Scientist: The target is single-stranded DNA-binding protein from Treponema parvum: MNKLNSTILEGNAVKKPELKLSPKGTSICVLPLAVDRYYKNASGGYDTEVSYFDVESYGKLAEFCAGAAEKGRGVRVVGRLKQNRWKTPEGENRSKIIVIAEHIEMKPLKKTDEISKNTENNSEVKEANEADSEIMQLKEAGEVTQPVF

The starting antibody Fv, numbered sequentially along its heavy (H:) and light (L:) chains, is: VH: EVQLQESGPSLVKPSQTLSLTCSVTGDSITSDSWSWIRKFPGNKLEYMGYIFKSGITFYHPSLKSRISITRDTSKNQHYLQLSSVTTEDTATYYCANLKGEYWGEGTLVTVSA VL: DIVLTQSPATLSVTPGDSVSLSCRASQSVKNQLHWYQQKSHESPRLLIKYANKLESGIPSRFSGSGSGTDFTLSINSVETEDFGMYFCQQVLYVPLTFGGGTKLEIK

This is the structural model for those sequences.
Amino acid sequence: MNKLNSTILEGNAVKKPELKLSPKGTSICVLPLAVDRYYKNASGGYDTEVSYFDVESYGKLAEFCAGAAEKGRGVRVVGRLKQNRWKTPEGENRSKIIVIAEHIEMKPLKKTDEISKNTENNSEVKEANEADSEIMQLKEAGEVTQPVF
Amino acid sequence: EVQLQESGPSLVKPSQTLSLTCSVTGDSITSDSWSWIRKFPGNKLEYMGYIFKSGITFYHPSLKSRISITRDTSKNQHYLQLSSVTTEDTATYYCANLKGEYWGEGTLVTVSA
Amino acid sequence: DIVLTQSPATLSVTPGDSVSLSCRASQSVKNQLHWYQQKSHESPRLLIKYANKLESGIPSRFSGSGSGTDFTLSINSVETEDFGMYFCQQVLYVPLTFGGGTKLEIK
């Protein structure tokens, strides 16, 4: 009997999602998603925290996602969390939490809204992404990024 | 057995739209995903794009502004349109299923004034 | 895009020789690499799927090996019908890509 595992995220695509094909011909889309959180800081002003999640989808949903999403696209995802675990060639244990998408909605495109959102998010996301990109960019860890399915 | 046949003009003028048809027999086009591939003079093969069973399309980024792949399930055909052609689009054009098991015979399209 | 580099560009051999054709990928494609043969005025013909699976109807003198970035197509005792072009194709990342080809010709 499955335990409850459900998550809902809304954010912006970090880049155009990657589309892959499994050996059985199943489409797999990997969508890196940036999720902003605004909060009041100790000085009474507001700050932004950005979290990055890899959203994986399969089959027709993957094909839809790969075709519809672009860098900066607003996206809502309903899915479940999955922990991938692996060992590096050096024997180190690694793990990563991903979102397995069950439903993906693409937010409407607005030229002005998308430009403003990209500029705003790009300022904070790029600063965080530049620091995180050198260390933890939402890139696959090569041949060992996926547990065996 | 599945068979594919390309059809369309063999000569197209620069700036026009190249339109090709792939006719499929022996299976329904909704039971597979289908692709367009071209071979340039000099034997370079280029994957242009494809249409999934679902009808969703995927295009090579270098062609995205000029390419359209569509289908008509009642005629069991799928189509390639490539707009604003130049002499660099001169090639033999093939349709194939995505897995590469079935290929059409190919049709040479020359883009020339 | 994944770049596939095939070598040599041309291979001249006498019927009966055994040969190996190389395909190197710019990044790992795991085992998701296919091999095609194309003779003059013909469409490509699928020979090998997923690095090492011989397609139905293809002679057993053809075999494939490799994984990751380095792949080899081997032809044991080349026959006169084998002369033509050989292409590798990666099928993991979209857009799918082909190698530049190796021409197998009679010495």

Colleague: All structures and outcomes here are inferred by computation rather than measured.

Scientist: The first mutant takes H:serine 54 to lysine and L:leucine 92 to phenylalanine. The serine touches target Lys60 and hydrogen-bonds to target Glu63; the leucine lies against target Lys20. Would you expect a looser hold?

Colleague: Yes, the predicted hold is far looser, with no reliable placement. Lysine may lose the hydrogen bond and repel Lys60, though neither substitution is isolated.

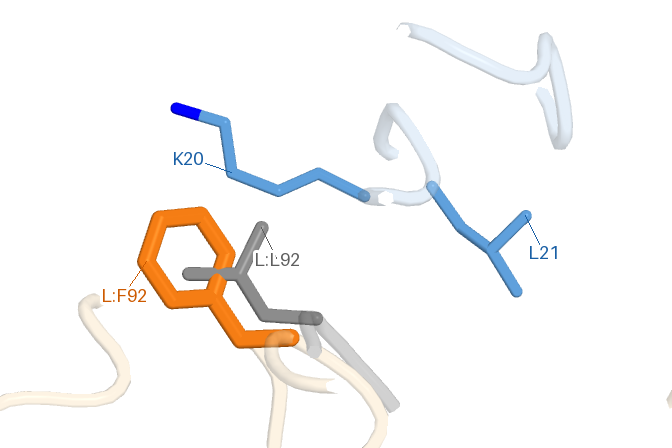
L:leucine 92 to phenylalanine near target Lys20 and Leu21, with the old side chain gray, the new orange and the target blue. Each close-up shows one of several predicted models, with close polar atoms joined by dashes; the text goes by what most predictions agree on, which may be fewer bonds.

Scientist: L:Gln32 hydrogen-bonds to target Leu21's backbone, and L:Tyr93 rests on target Glu18 and Lys20. How would L:glutamine 32 to leucine with L:tyrosine 93 to lysine fare?

Colleague: Likely far worse than the start, with no dependable pose. Leucine's side chain cannot hydrogen-bond, and lysine may repel Lys20; either could matter.

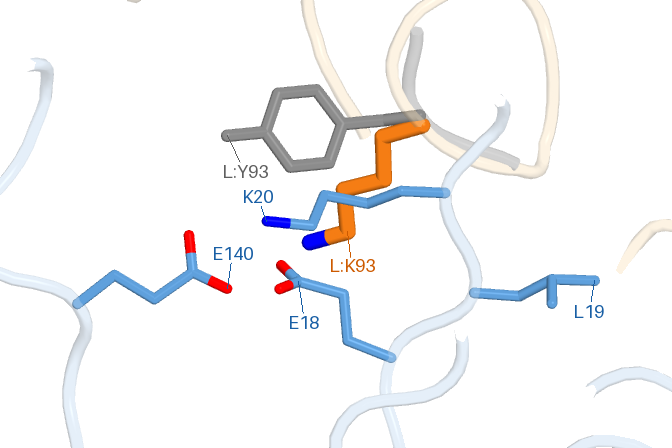
L:tyrosine 93 to lysine near target Glu18 and Lys20.

Scientist: H:Phe52 packs against target Leu19 and Glu63. Is the effect of H:phenylalanine 52 to tyrosine on affinity positive, negative or null?

Colleague: Strongly negative in the prediction, which finds no convincing complex. The added hydroxyl may be buried without a partner.

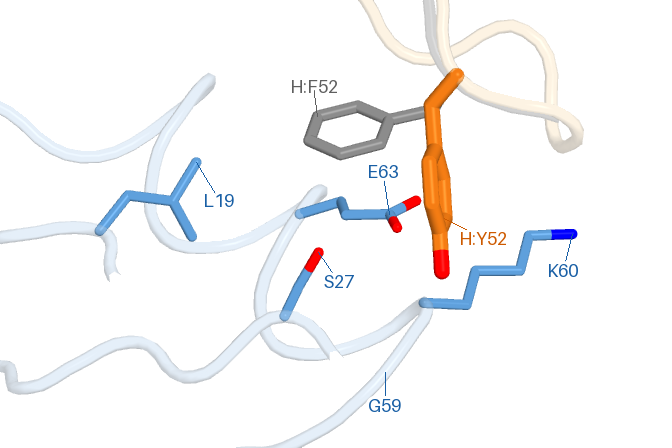
H:phenylalanine 52 to tyrosine near target Leu19 and Glu63.

Scientist: Would L:leucine 92 to tyrosine with L:tyrosine 93 to isoleucine loosen the grip? Both original residues touch target Lys20, and L:Tyr93 also meets Glu18.

Colleague: No, the modelled grip tightens, making this the current lead. L:Tyr92 keeps the Lys20 contact and a backbone hydrogen bond with target Leu21, while L:Ile93 touches only Glu18. A ring may suit lysine's long hydrocarbon stem, but the credit belongs to the pair.

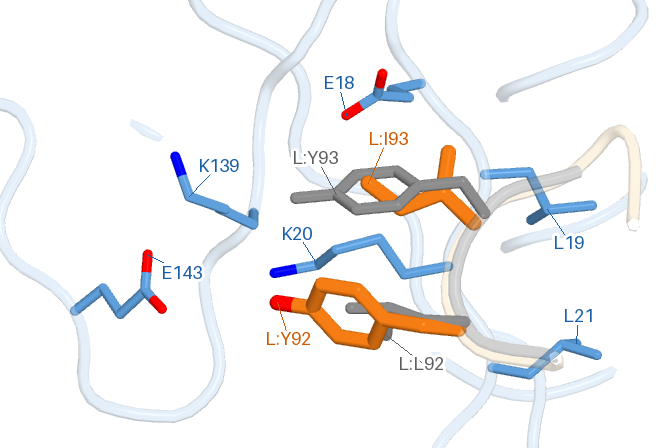
L:leucine 92 to tyrosine and L:tyrosine 93 to isoleucine near target Glu18, Lys20 and Leu21.

Scientist: L:Leu96 sits against target Leu21. How would L:leucine 96 to asparagine compare with the current lead?

Colleague: Likely worse. Asparagine only grazes Leu21, and the binder shifts, bringing H:Phe58 against target Leu19 and Ala66. A polar amide is probably a poor partner for leucine.

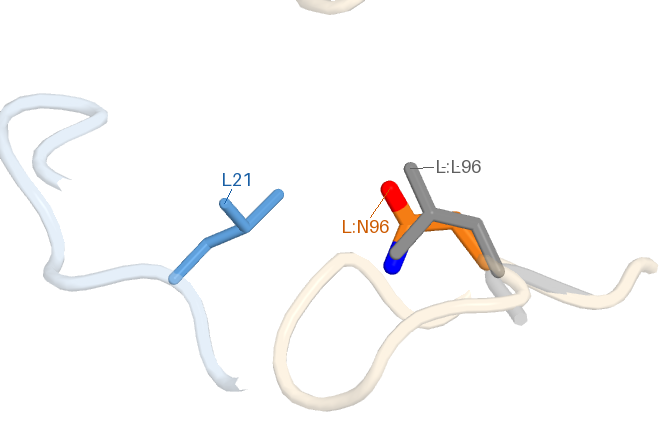
L:leucine 96 to asparagine near target Leu21.

Scientist: Take H:phenylalanine 52 to tryptophan, H:lysine 99 to glycine, L:tyrosine 92 to tryptophan and L:proline 95 to lysine. H:Phe52 touches target Leu19 and Glu63, L:Tyr92 touches Lys20 and Leu21, and the others lack steady contacts. What is the effect on affinity?

Colleague: Strongly negative, as computed, with no trustworthy pose. Adding glycine and removing proline could make the loops floppier, but the causes cannot be separated.

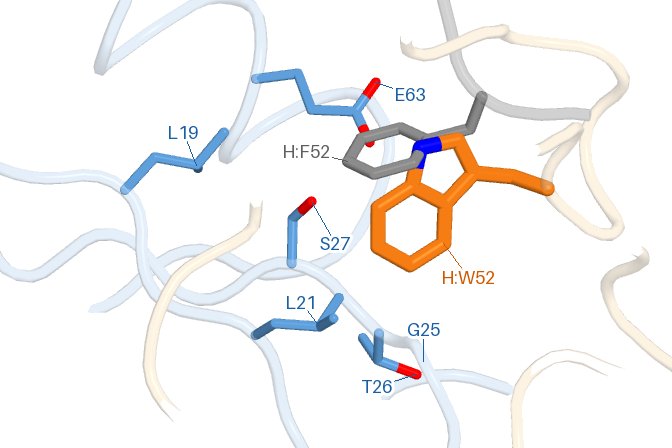
H:phenylalanine 52 to tryptophan near target Leu19, Leu21 and Glu63.

Scientist: Consider H:serine 54 to glutamine, H:isoleucine 56 to valine, H:leucine 98 to glutamate and L:tyrosine 92 to arginine. The first two positions contact the target helix at Lys60, Glu63 and Phe64, H:Leu98 brushes Leu21, and L:Tyr92 meets Lys20. Does the hold loosen?

Colleague: Yes, greatly, in the prediction, and the placement becomes uncertain. Disturbed helix contacts or a charge beside Leu21 might be responsible.

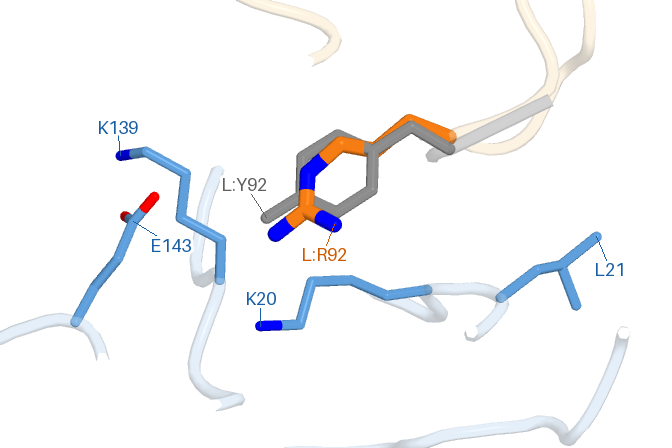
L:tyrosine 92 to arginine near target Lys20 and Leu21.

Scientist: L:Val91 hardly reaches target Leu21. How would L:valine 91 to tryptophan fare?

Colleague: Likely better, and it joins the current lead. Tryptophan packs against target Leu21 and Gly25, while H:Phe58 gains contacts with Leu19, Glu63 and Ala66. The large ring probably fills space that valine leaves empty.

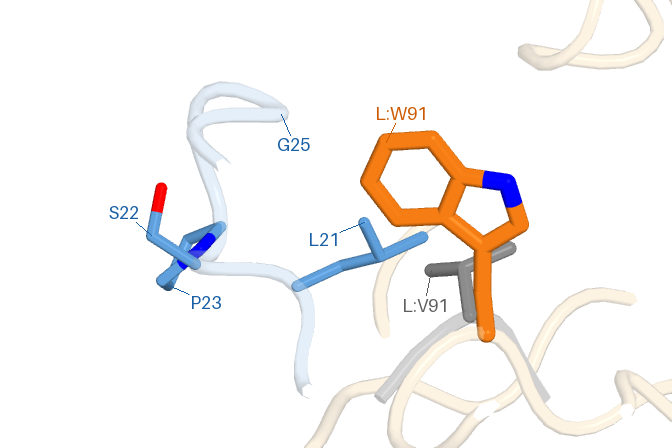
L:valine 91 to tryptophan near target Leu21, Pro23 and Gly25.

Scientist: What does L:leucine 96 to arginine do to affinity, given that leucine's contact with target Leu21?

Colleague: The predicted effect is strongly negative, leaving no credible pose. Together with the asparagine mutant, this suggests the position needs a nonpolar side chain.

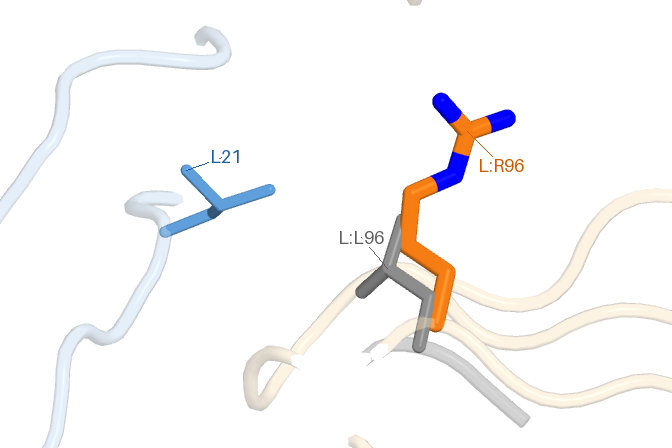
L:leucine 96 to arginine near target Leu21.

Scientist: Suppose we combine H:phenylalanine 52 to tryptophan, H:phenylalanine 58 to tyrosine, H:leucine 98 to isoleucine and L:tyrosine 92 to arginine. Both phenylalanines touch target Leu19 and Glu63, H:Leu98 skims Leu21, and L:Tyr92 lies along Lys20. Would you expect a looser hold?

Colleague: No, the modelled hold is about the same, so the current lead stays. H:Trp52 keeps both contacts, H:Tyr58 meets target Lys16, Leu19 and Ala66, and H:Ile98 still skims Leu21. L:Arg92 keeps the backbone bond and forms a salt bridge with target Glu143, perhaps offsetting repulsion from Lys20. So H:Trp52 and L:Arg92 are tolerable in this setting, despite their appearance in earlier mutants.

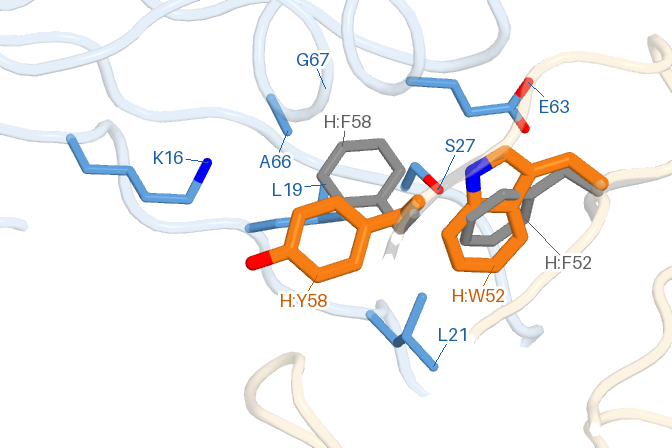
H:phenylalanine 58 to tyrosine and H:phenylalanine 52 to tryptophan near target Lys16, Leu19, Glu63 and Ala66.

Scientist: H:Lys99 makes only glancing contact with target Lys24. How would H:lysine 99 to tyrosine compare?

Colleague: Likely worse. Tyrosine finds no steady partner, H:Phe58 loses target Glu63, and L:Ile93 loses a contact it has by now made with Lys20. The effect seems indirect, and the contacts do not explain it.

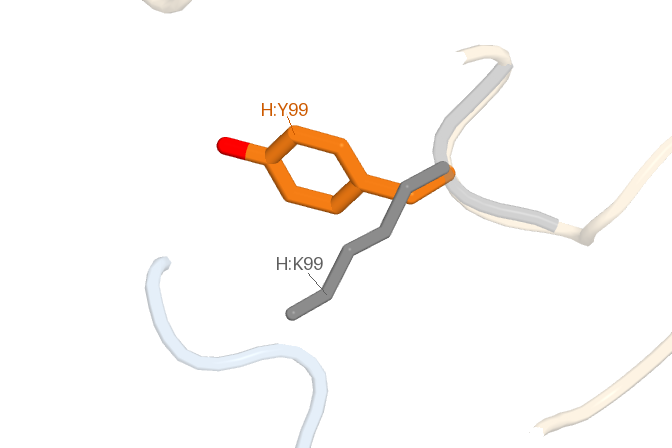
H:lysine 99 to tyrosine, with no target residue close enough to draw.

Scientist: Take H:isoleucine 56 to serine, H:phenylalanine 58 to lysine, L:tryptophan 91 to methionine and L:isoleucine 93 to histidine. The heavy pair covers target Leu19 and the helix, and the light pair covers Glu18, Lys20, Leu21 and Gly25. Positive, negative or null?

Colleague: Predicted to be strongly negative, with no reliable arrangement. Giving up so much nonpolar packing at once is a plausible cause.

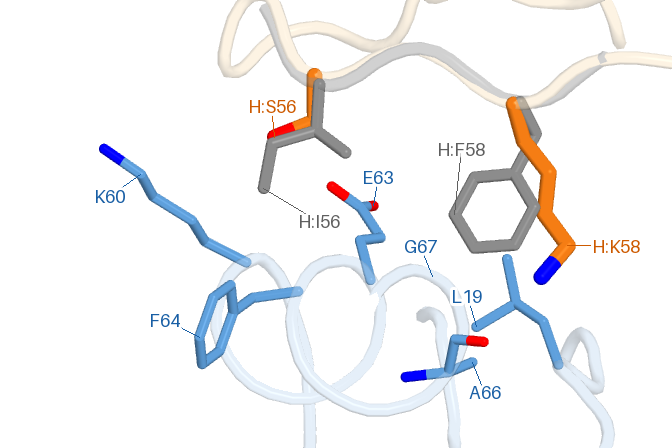
H:phenylalanine 58 to lysine and H:isoleucine 56 to serine near target Leu19, Glu63 and Phe64.

Scientist: Consider H:threonine 57 to alanine, H:phenylalanine 58 to valine, L:tyrosine 50 to phenylalanine and L:isoleucine 93 back to tyrosine. H:Thr57 has no steady contact, H:Phe58 spans target Leu19 and the helix, L:Tyr50 hydrogen-bonds to Pro23's backbone, and L:Ile93 touches Glu18 and Lys20. Does the grip loosen?

Colleague: No, it is predicted to tighten, and all four enter the current lead. H:Ala57 makes no steady contact, H:Val58 keeps only target Leu19, and L:Tyr93 touches Glu18 and Lys20. L:Phe50 loses the hydrogen bond but packs against target Pro23 and Phe149. Elsewhere, L:Trp91 gains Pro23 and L:Val94 gains Leu21, while H:Phe52 loses Leu19. Closer light-chain packing may explain it, though no substitution is isolated.

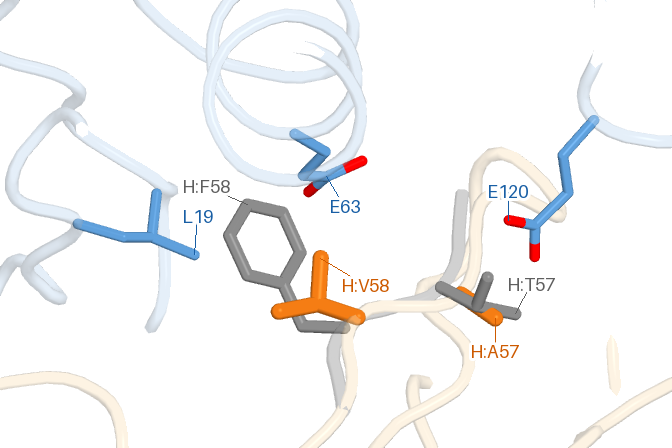
H:phenylalanine 58 to valine and H:threonine 57 to alanine near target Leu19 and Glu63.

Scientist: H:Tyr59 has no steady partner, and L:Tyr92 meets target Lys20 and Leu21. How would H:tyrosine 59 to valine with L:tyrosine 92 to phenylalanine fare?

Colleague: Likely on par, so neither is kept. H:Val59 also lacks steady contact, and L:Phe92 preserves both interactions, suggesting the hydroxyl is dispensable.

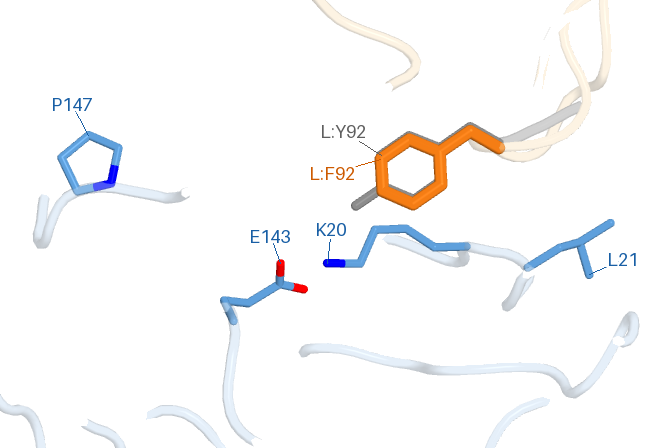
L:tyrosine 92 to phenylalanine near target Lys20 and Leu21.

Scientist: Which design is best overall?

Colleague: The one carrying H:Ala57, H:Val58, L:Phe50, L:Trp91 and L:Tyr92, predicted to bind far better than the start: VH: EVQLQESGPSLVKPSQTLSLTCSVTGDSITSDSWSWIRKFPGNKLEYMGYIFKSGIAVYHPSLKSRISITRDTSKNQHYLQLSSVTTEDTATYYCANLKGEYWGEGTLVTVSA VL: DIVLTQSPATLSVTPGDSVSLSCRASQSVKNQLHWYQQKSHESPRLLIKFANKLESGIPSRFSGSGSGTDFTLSINSVETEDFGMYFCQQWYYVPLTFGGGTKLEIK

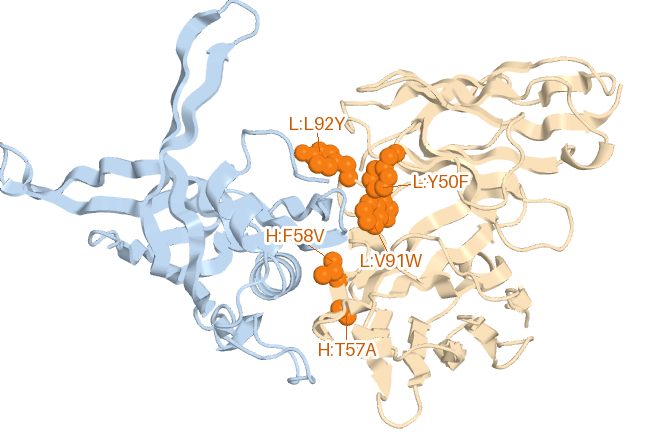
The final complex, target pale blue and binder pale orange, with side chains that differ from the start as orange spheres.

Scientist: What does this target want from a binder?

Colleague: The predictions favor nonpolar cover for target Leu19, Leu21 and Pro23: a large ring at L:91, leucine at L:96, and support from L:Phe50, L:Val94 and H:Val58. L:92 and L:94 bond backbone to backbone with the target strand, and L:Gln32 adds a hydrogen bond. Rings at L:92 and L:93 suit target Lys20 and Glu18, though both positions allow alternatives. On the target helix, the predictions favor small, polar H:Ser54 bonding to Glu63, flanked by hydrophobic H:Phe52 and H:Ile56. They argue against polar or charged residues at L:96 and tyrosine at H:52 or H:99, and less certainly against longer side chains at H:54.